# Side-chain edits in a minibinder against a bacterial DUF4440 protein

A methionine, its flexible nonpolar side chain placed where a helix gives way to a loop, marked the site studied on this bacterial DUF4440 domain-containing protein. All structures and binding outcomes described here were computed, not measured.

Target sequence: MNDDELAIRQLVETWMAATKAGDLPTVLDLMSEDVIFMTPGAEPFGKAAFAAASESMRNARIDGRSDIREIQILGDWAYLRNHIEMSATLDGGKVMRRSGYTLTILRKEPDGRWRLARDANLLTDQK

Starting binder, 63 residues: SAFEKMSPGDKKIVRRYQRLLRKLQRELERAEREGASPEKIAEIRGGISLVKSLLEMFYKAYQ

Predicted structure:
Amino acid sequence: MNDDELAIRQLVETWMAATKAGDLPTVLDLMSEDVIFMTPGAEPFGKAAFAAASESMRNARIDGRSDIREIQILGDWAYLRNHIEMSATLDGGKVMRRSGYTLTILRKEPDGRWRLARDANLLTDQK
Amino acid sequence: SAFEKMSPGDKKIVRRYQRLLRKLQRELERAEREGASPEKIAEIRGGISLVKSLLEMFYKAYQ
């Protein structure tokens, strides 16, 4: 496993752990300033919208698992196909579960760090 | 209504999202009035779409 693949695997682990811990600053540091997130049926959104929405939902308990299916590194660009299971436990105790695939484009930025540049989130509600 | 069934903490989250939605809608109106770039307009629209989806998620959880 080369250093770039290891870094991308570590990035995913950091993302999952920081999300579970409610550590929004760490999550935001893993994405580029011009990141674009896409979900079915909605308009694409960026880093500022991600941050505001996440801050509004603080105190929900988030848990998740990641199973990386594919990483391909193409110079300073990479793509990642990841199977994710996520749950959110609301203040009232209701649990919302989502699972499915993401396809993520990452870029190695001038500071030598890999960051999310584009993310297609295909997760759906899980019963 | 789904909102009336929500716990106090979930109502608080939904009210935060409702305020954020109104703020973003005012930002969109201002940006359109001032002739902001297509990129800026799309950015604000994306935020609005995200917040609406999150509100819908809460309402569905309490159906």

The binder initially laid two helices against the target. Helix 1 met target Ala52, Ala53, Ser56 and the loop at Asp91. Helix 2 ran from target Glu43 past the methionine, Met57, to strand residues Leu90, Lys94 and Met96. Each mutant was built from the best design so far and compared with it.

## 1. G46N

Variant G46N showed a large loss in predicted affinity. Binder Gly46, in helix 2, had only grazed the target loop from Glu43 to Phe45. Asparagine pressed against Glu43 and Pro44 and hydrogen-bonded to the Pro44 backbone, but binder Leu50 lost target Ala53. The added bulk may have kept the helix from seating closely.

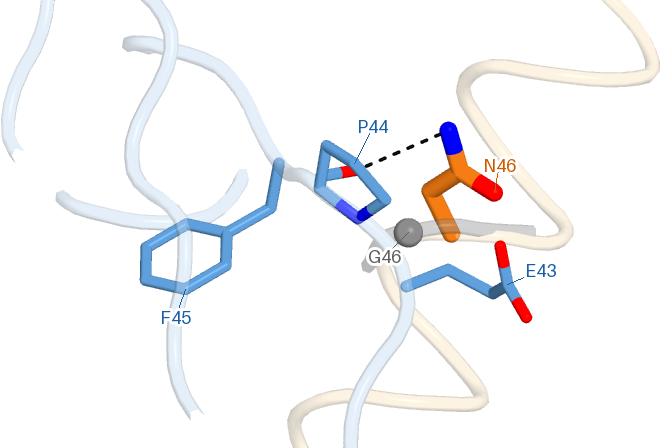
G46N beside target Glu43, Pro44 and Phe45, with the old residue in gray, the new one in orange and the target's residues in blue. In every panel, a dashed line is a polar contact in that particular model; the discussion ignores those that don't recur across predictions.

## 2. K60R

K60R was predicted to be a wash and was not kept. Lysine and arginine at this helix 2 position both made only marginal contact with target Asp125, so the edit preserved the charge without adding a firm interaction.

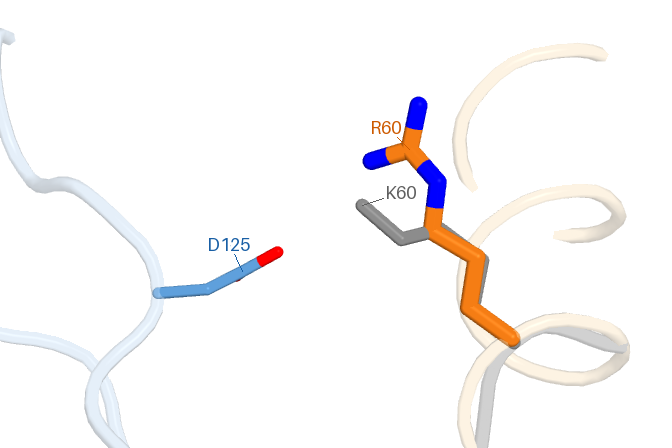
K60R near target Asp125.

## 3. Y62S

In the model, Y62S rendered the binder far less sticky toward the target. Binder Tyr62, at the end of helix 2, had rested against target Lys94, which serine scarcely reached. Binder Ser7 and Asp10 also lost their hydrogen bonds to the target Gly92 backbone, although binder Arg16 gained contact with target Arg58. The ring probably helped steady this end of the interface.

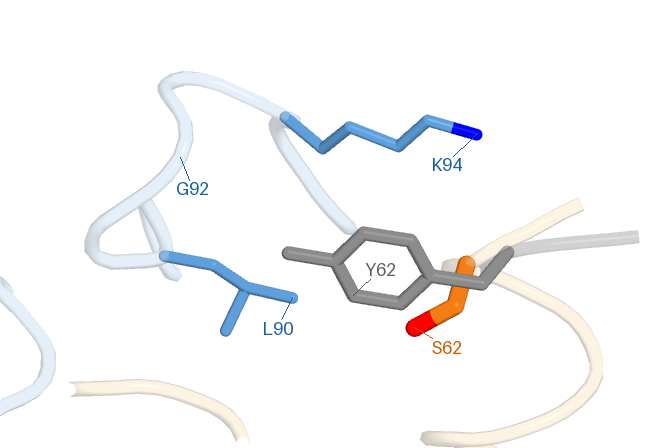
Y62S with target Leu90, Gly92 and Lys94.

## 4. Y17F

Variant Y17F gave a gain in predicted affinity and became the best design so far. Binder Tyr17, in helix 1, had touched target Ala53 and Ser56 and hydrogen-bonded to the Ala53 backbone. Phenylalanine gave up that bond, kept both contacts and added target Met57, suggesting that a wholly nonpolar ring suited the patch better. Binder Arg16 also gained packing with target Arg58 and a hydrogen bond to Asn59.

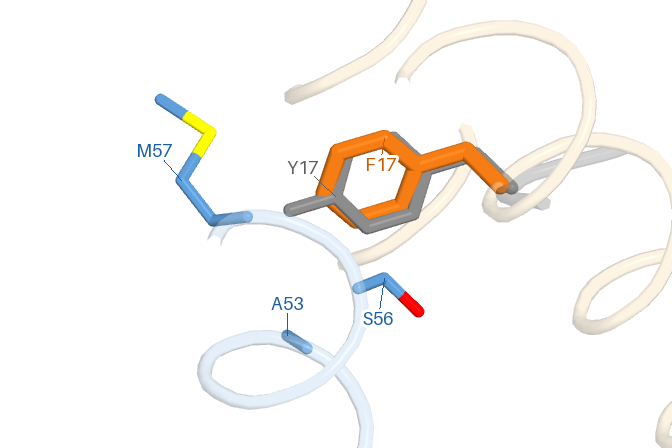
Y17F with target Ala53, Ser56 and Met57.

## 5. R16E

R16E was predicted to be a major setback. Despite the like charge of target Arg58, binder Arg16 in helix 1 had lain against it and Ser56, hydrogen-bonding to Asn59 and the Ser56 backbone. Glutamate traded all this for a salt bridge with Arg58, while binder Leu54 and Ala61 picked up target Ala53 and Lys94, respectively. Arginine's reach and hydrogen-bond donors apparently mattered more than matching charges.

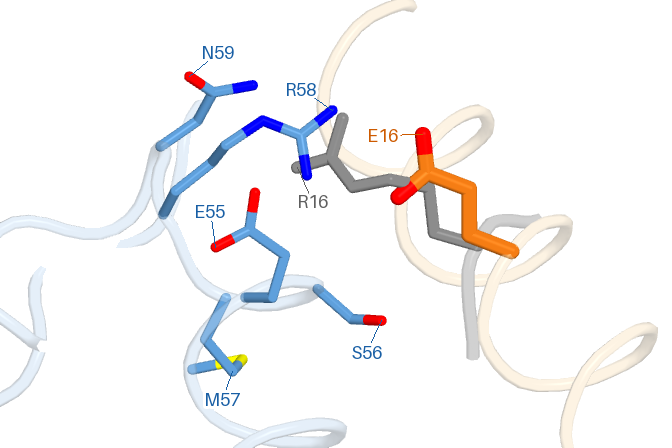
R16E with target Ser56, Arg58 and Asn59.

## 6. F58Y

F58Y left the modelled binder about as sticky as before and was set aside. Either ring at this helix 2 position lay against target Met57 and Leu90. Binder Arg16 lost its packing with target Arg58 and its bond to Asn59, which suggested that those two contacts were dispensable.

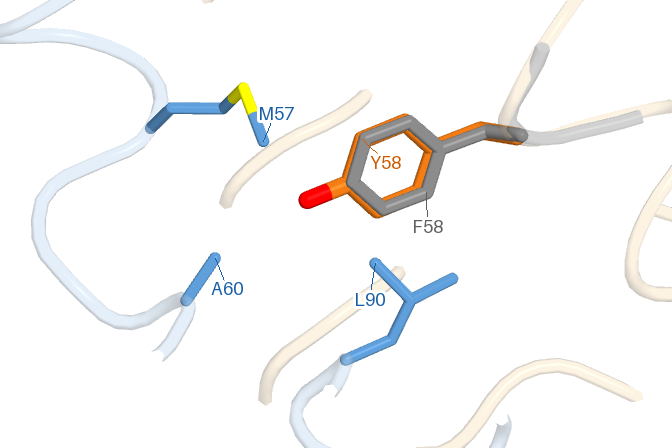
F58Y with target Met57, Ala60 and Leu90.

## 7. I13T/M57F

Variant I13T/M57F showed a gain in computed affinity, and both edits were carried forward. In helix 1, binder Ile13 had contacted target Met57 and Asn59, whereas the smaller threonine retained only Met57. In helix 2, the binder's own Met57 became a phenylalanine that still met target Met96. A more polar residue by the target loop or a more rigid one over the strand could have helped, but neither edit was tested alone.

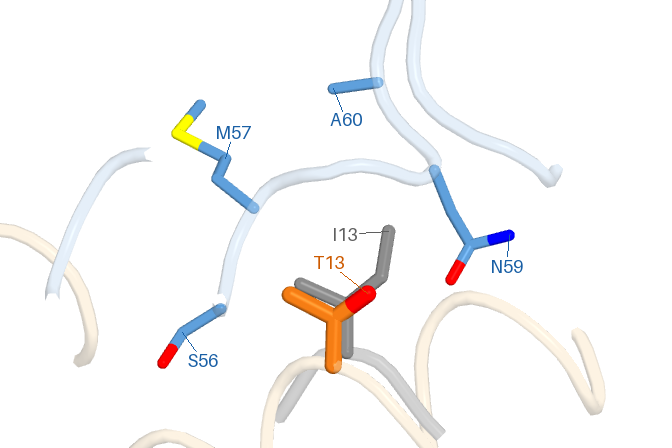
I13T with target Ser56, Met57, Asn59 and Ala60.

## 8. F17W/Y62V

F17W/Y62V was a large predicted setback. Binder Trp17 kept target Ser56 and Met57 but exchanged packing against Ala53 for a hydrogen bond to its backbone, and binder Phe58 lost target Met57. Binder Val62 only brushed target Leu90 and Lys94. Crowding by the larger ring and removal of the tyrosine were both plausible causes.

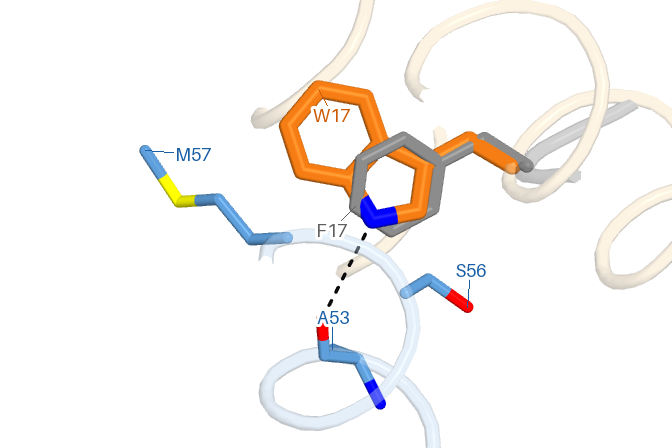
F17W with target Ala53, Ser56 and Met57.

## 9. F17H/L50P

F17H/L50P made the binder much less sticky in the model. Binder His17 hydrogen-bonded to target Ser56 but lost Ala53 and Met57, and neighbouring Arg16 lost most of its contacts. Binder Pro50 retained leucine's partners, target Phe45, Ala49 and Ala53, and helix 2 even gained contacts elsewhere. Proline lacks a backbone amide hydrogen, however, and may have strained that helix. The two effects could not be separated.

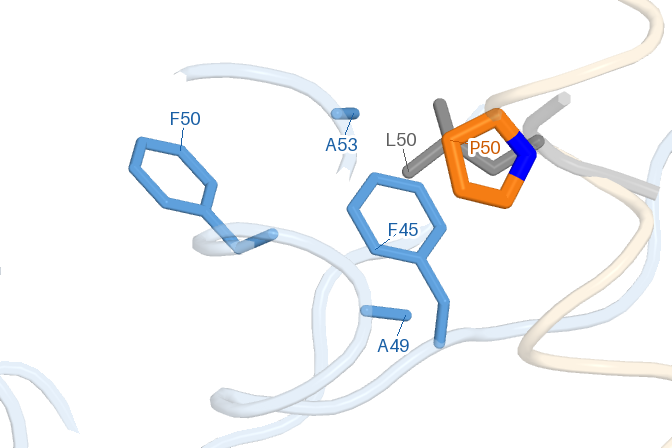
L50P with target Phe45, Ala49, Phe50 and Ala53.

## 10. T13L

Variant T13L suffered a large loss in predicted affinity. Binder Thr13 had sat against target Met57, whereas leucine only skimmed Ser56, Met57, Asn59 and Ala60. The longer side chain apparently fitted poorly where the target helix turned into a loop.

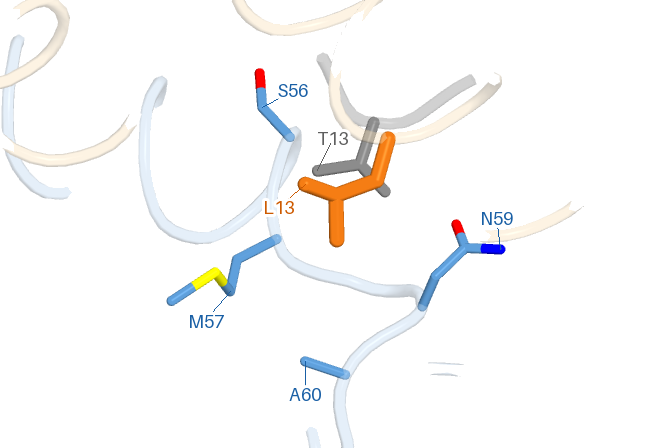
T13L with target Ser56, Met57, Asn59 and Ala60.

## 11. L54A

L54A was likely a wash, according to the model, and leucine was retained. Binder Leu54, in helix 2, had made only glancing contact with target Ala53 and Met57, and alanine made no lasting contact. There was seemingly little to lose.

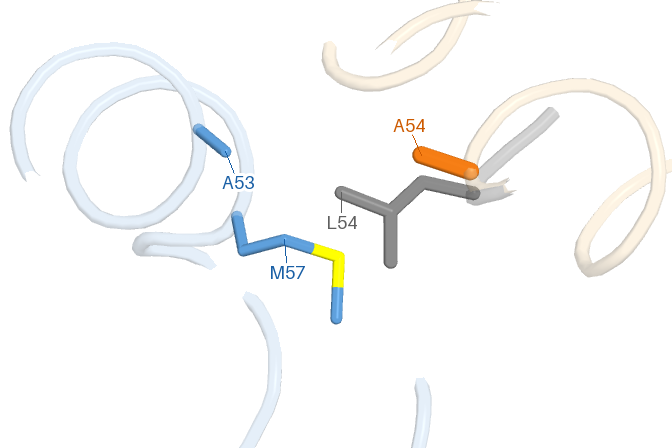
L54A near target Ala53 and Met57.

## 12. T13V

T13V was predicted to render the binder far less sticky. Binder Val13 contacted target Asn59 in place of Met57. Valine is close to threonine in size and branching but has a methyl instead of the hydroxyl, so the result suggested that polarity mattered here as well as shape.

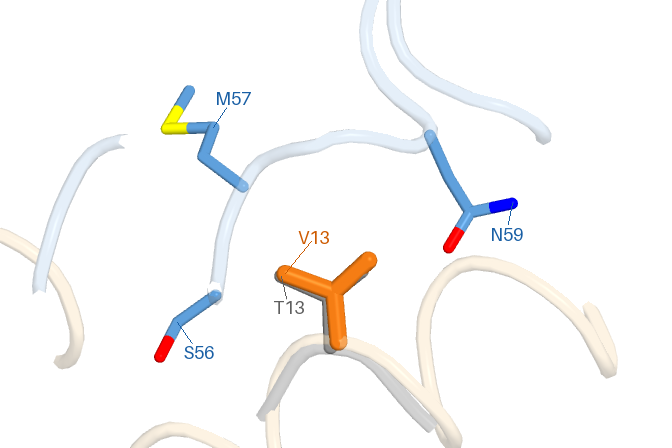
T13V with target Ser56, Met57 and Asn59.

## 13. T13N/F17I

Variant T13N/F17I showed a steep loss in computed affinity. Binder Asn13 touched target Met57 and Asn59 and hydrogen-bonded to the Asn59 backbone, but binder Ile17 hardly reached target Ser56 and Met57. Binder Arg16 lost its bond to the target Ser56 backbone, while binder Leu54 and Phe57 gained packing. Removal of the ring was a plausible cause, though asparagine may have contributed.

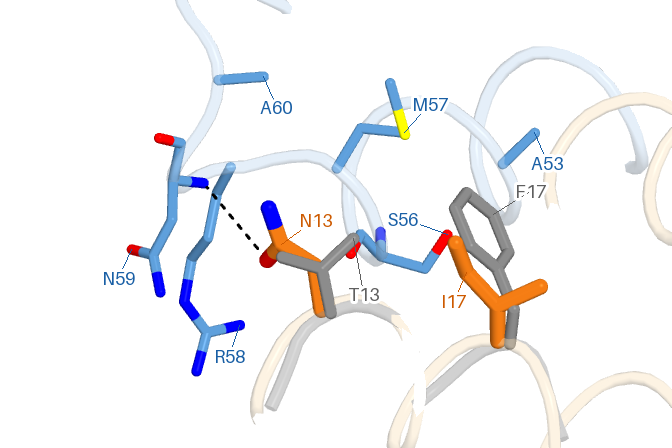
T13N/F17I with target Ala53, Ser56, Met57 and Asn59.

## 14. D10L/Y62I

D10L/Y62I was a predicted setback. Binder Asp10, in helix 1, had hydrogen-bonded to the backbone of target Asp91 and Gly92 despite the nearby negative charge. Leucine, whose side chain cannot form such bonds, kept only target Leu90. Binder Ile62 lost target Lys94, and binder Ser7 and Arg16 each lost a bond to the target backbone. Either edit could have been responsible.

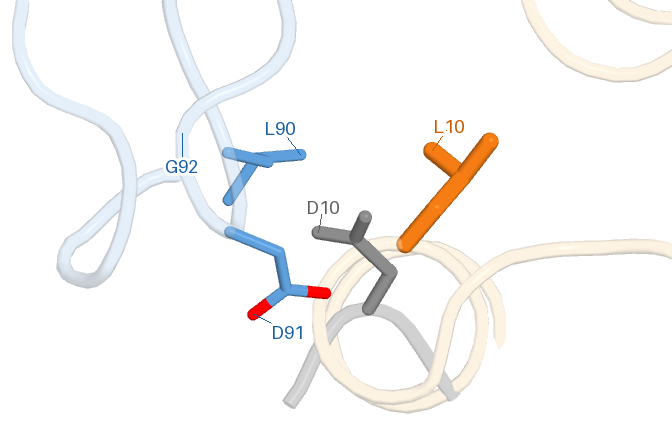
D10L with target Leu90, Asp91 and Gly92.

## 15. V51T/F58Y

V51T/F58Y rendered the modelled binder stickier, and both helix 2 edits were kept. Binder position 51 had no stable target contact before or after, and Tyr58 met target Met57 and Leu90 as phenylalanine had. Binder Leu54 gained target Met57 and binder Ala61 gained target Lys94, while binder Arg16 lost its bond to target Asn59. F58Y alone had been neutral in an earlier background, so Thr51 or the combination may have shifted the helix. The edited residues' own contacts did not explain the gain.

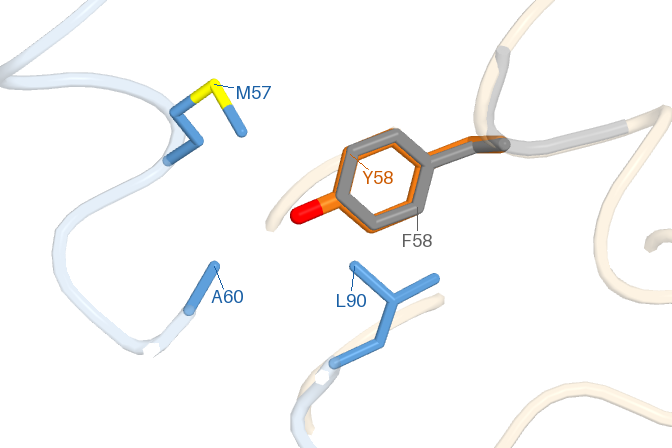
F58Y with target Met57, Ala60 and Leu90.

## 16. L54F

Variant L54F showed essentially no change in predicted affinity and was not adopted. Binder Phe54 added target Ala53 to leucine's contact with target Met57, while binder Ala61 lost target Lys94. As with alanine, side-chain size seemed to matter little here.

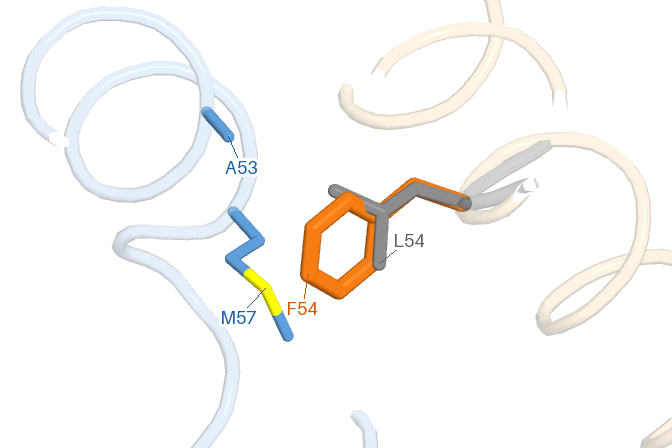
L54F with target Ala53 and Met57.

## 17. F17N

F17N was computed to be a setback. Binder Asn17 replaced the ring's packing against target Ala53, Ser56 and Met57 with a hydrogen bond to Ser56. Binder Thr13 and Leu20 lost target Met57 and Ala52, respectively, although binder Phe57 reached target Met57. A polar bond appeared to be a poor substitute for covering this largely nonpolar patch.

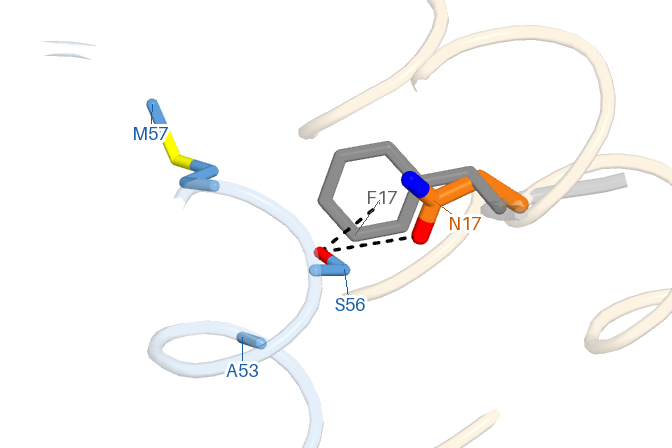
F17N with target Ala53, Ser56 and Met57.

## Final design and preferences of the target

The best design overall was mutant 15, which carried I13T/Y17F/V51T/M57F/F58Y. It was predicted to bind far better than the starting design, and its interface was modelled with confidence.

Final sequence: SAFEKMSPGDKKTVRRFQRLLRKLQRELERAEREGASPEKIAEIRGGISLTKSLLEFYYKAYQ

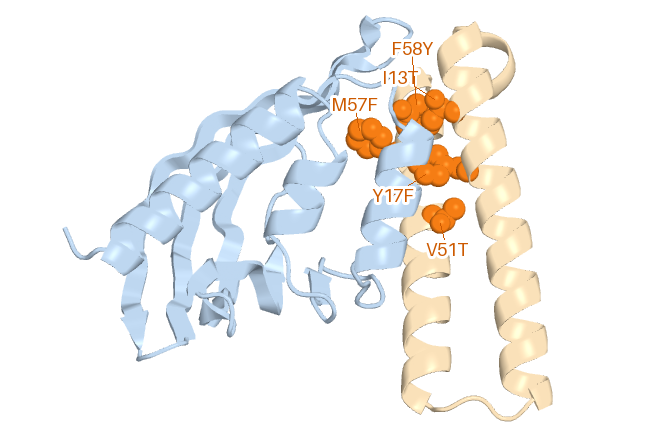
The final complex, with the target in pale blue, the binder in pale orange and side chains that differ from the start as orange spheres.

The predictions favored a binder that surrounded target Met57 with a nonpolar phenyl ring at position 17, threonine at 13 and an aromatic ring at 58. In the final model, Thr13 also hydrogen-bonded to target Asn59, consistent with a role for its hydroxyl. Binder Leu50 covered target Phe45, Ala49 and Ala53 on one side, and binder Phe57 covered target Ala88 and Met96 on the other. Phe57, Thr51 and Tyr58 brought predicted gains only within paired edits.

Around this core, the predictions favored binder Arg16 by target Ser56, Tyr62 against target Lys94, and glycine at 46 beside target Pro44. Binder Ser7 and Asp10 supplied hydrogen bonds to the target loop at Asp91 and Gly92. Binder position 54 tolerated both small and large nonpolar side chains, and position 60 accepted lysine or arginine.

The predictions argued against leucine or valine at binder position 13, glutamate at 16, asparagine at 17 or 46, and serine at 62. Proline at 50, leucine at 10, aliphatic residues at 62, asparagine at 13, and tryptophan, histidine or isoleucine at 17 also fared poorly, though only as tested in pairs. A new hydrogen bond or salt bridge was not favored where it cost existing packing.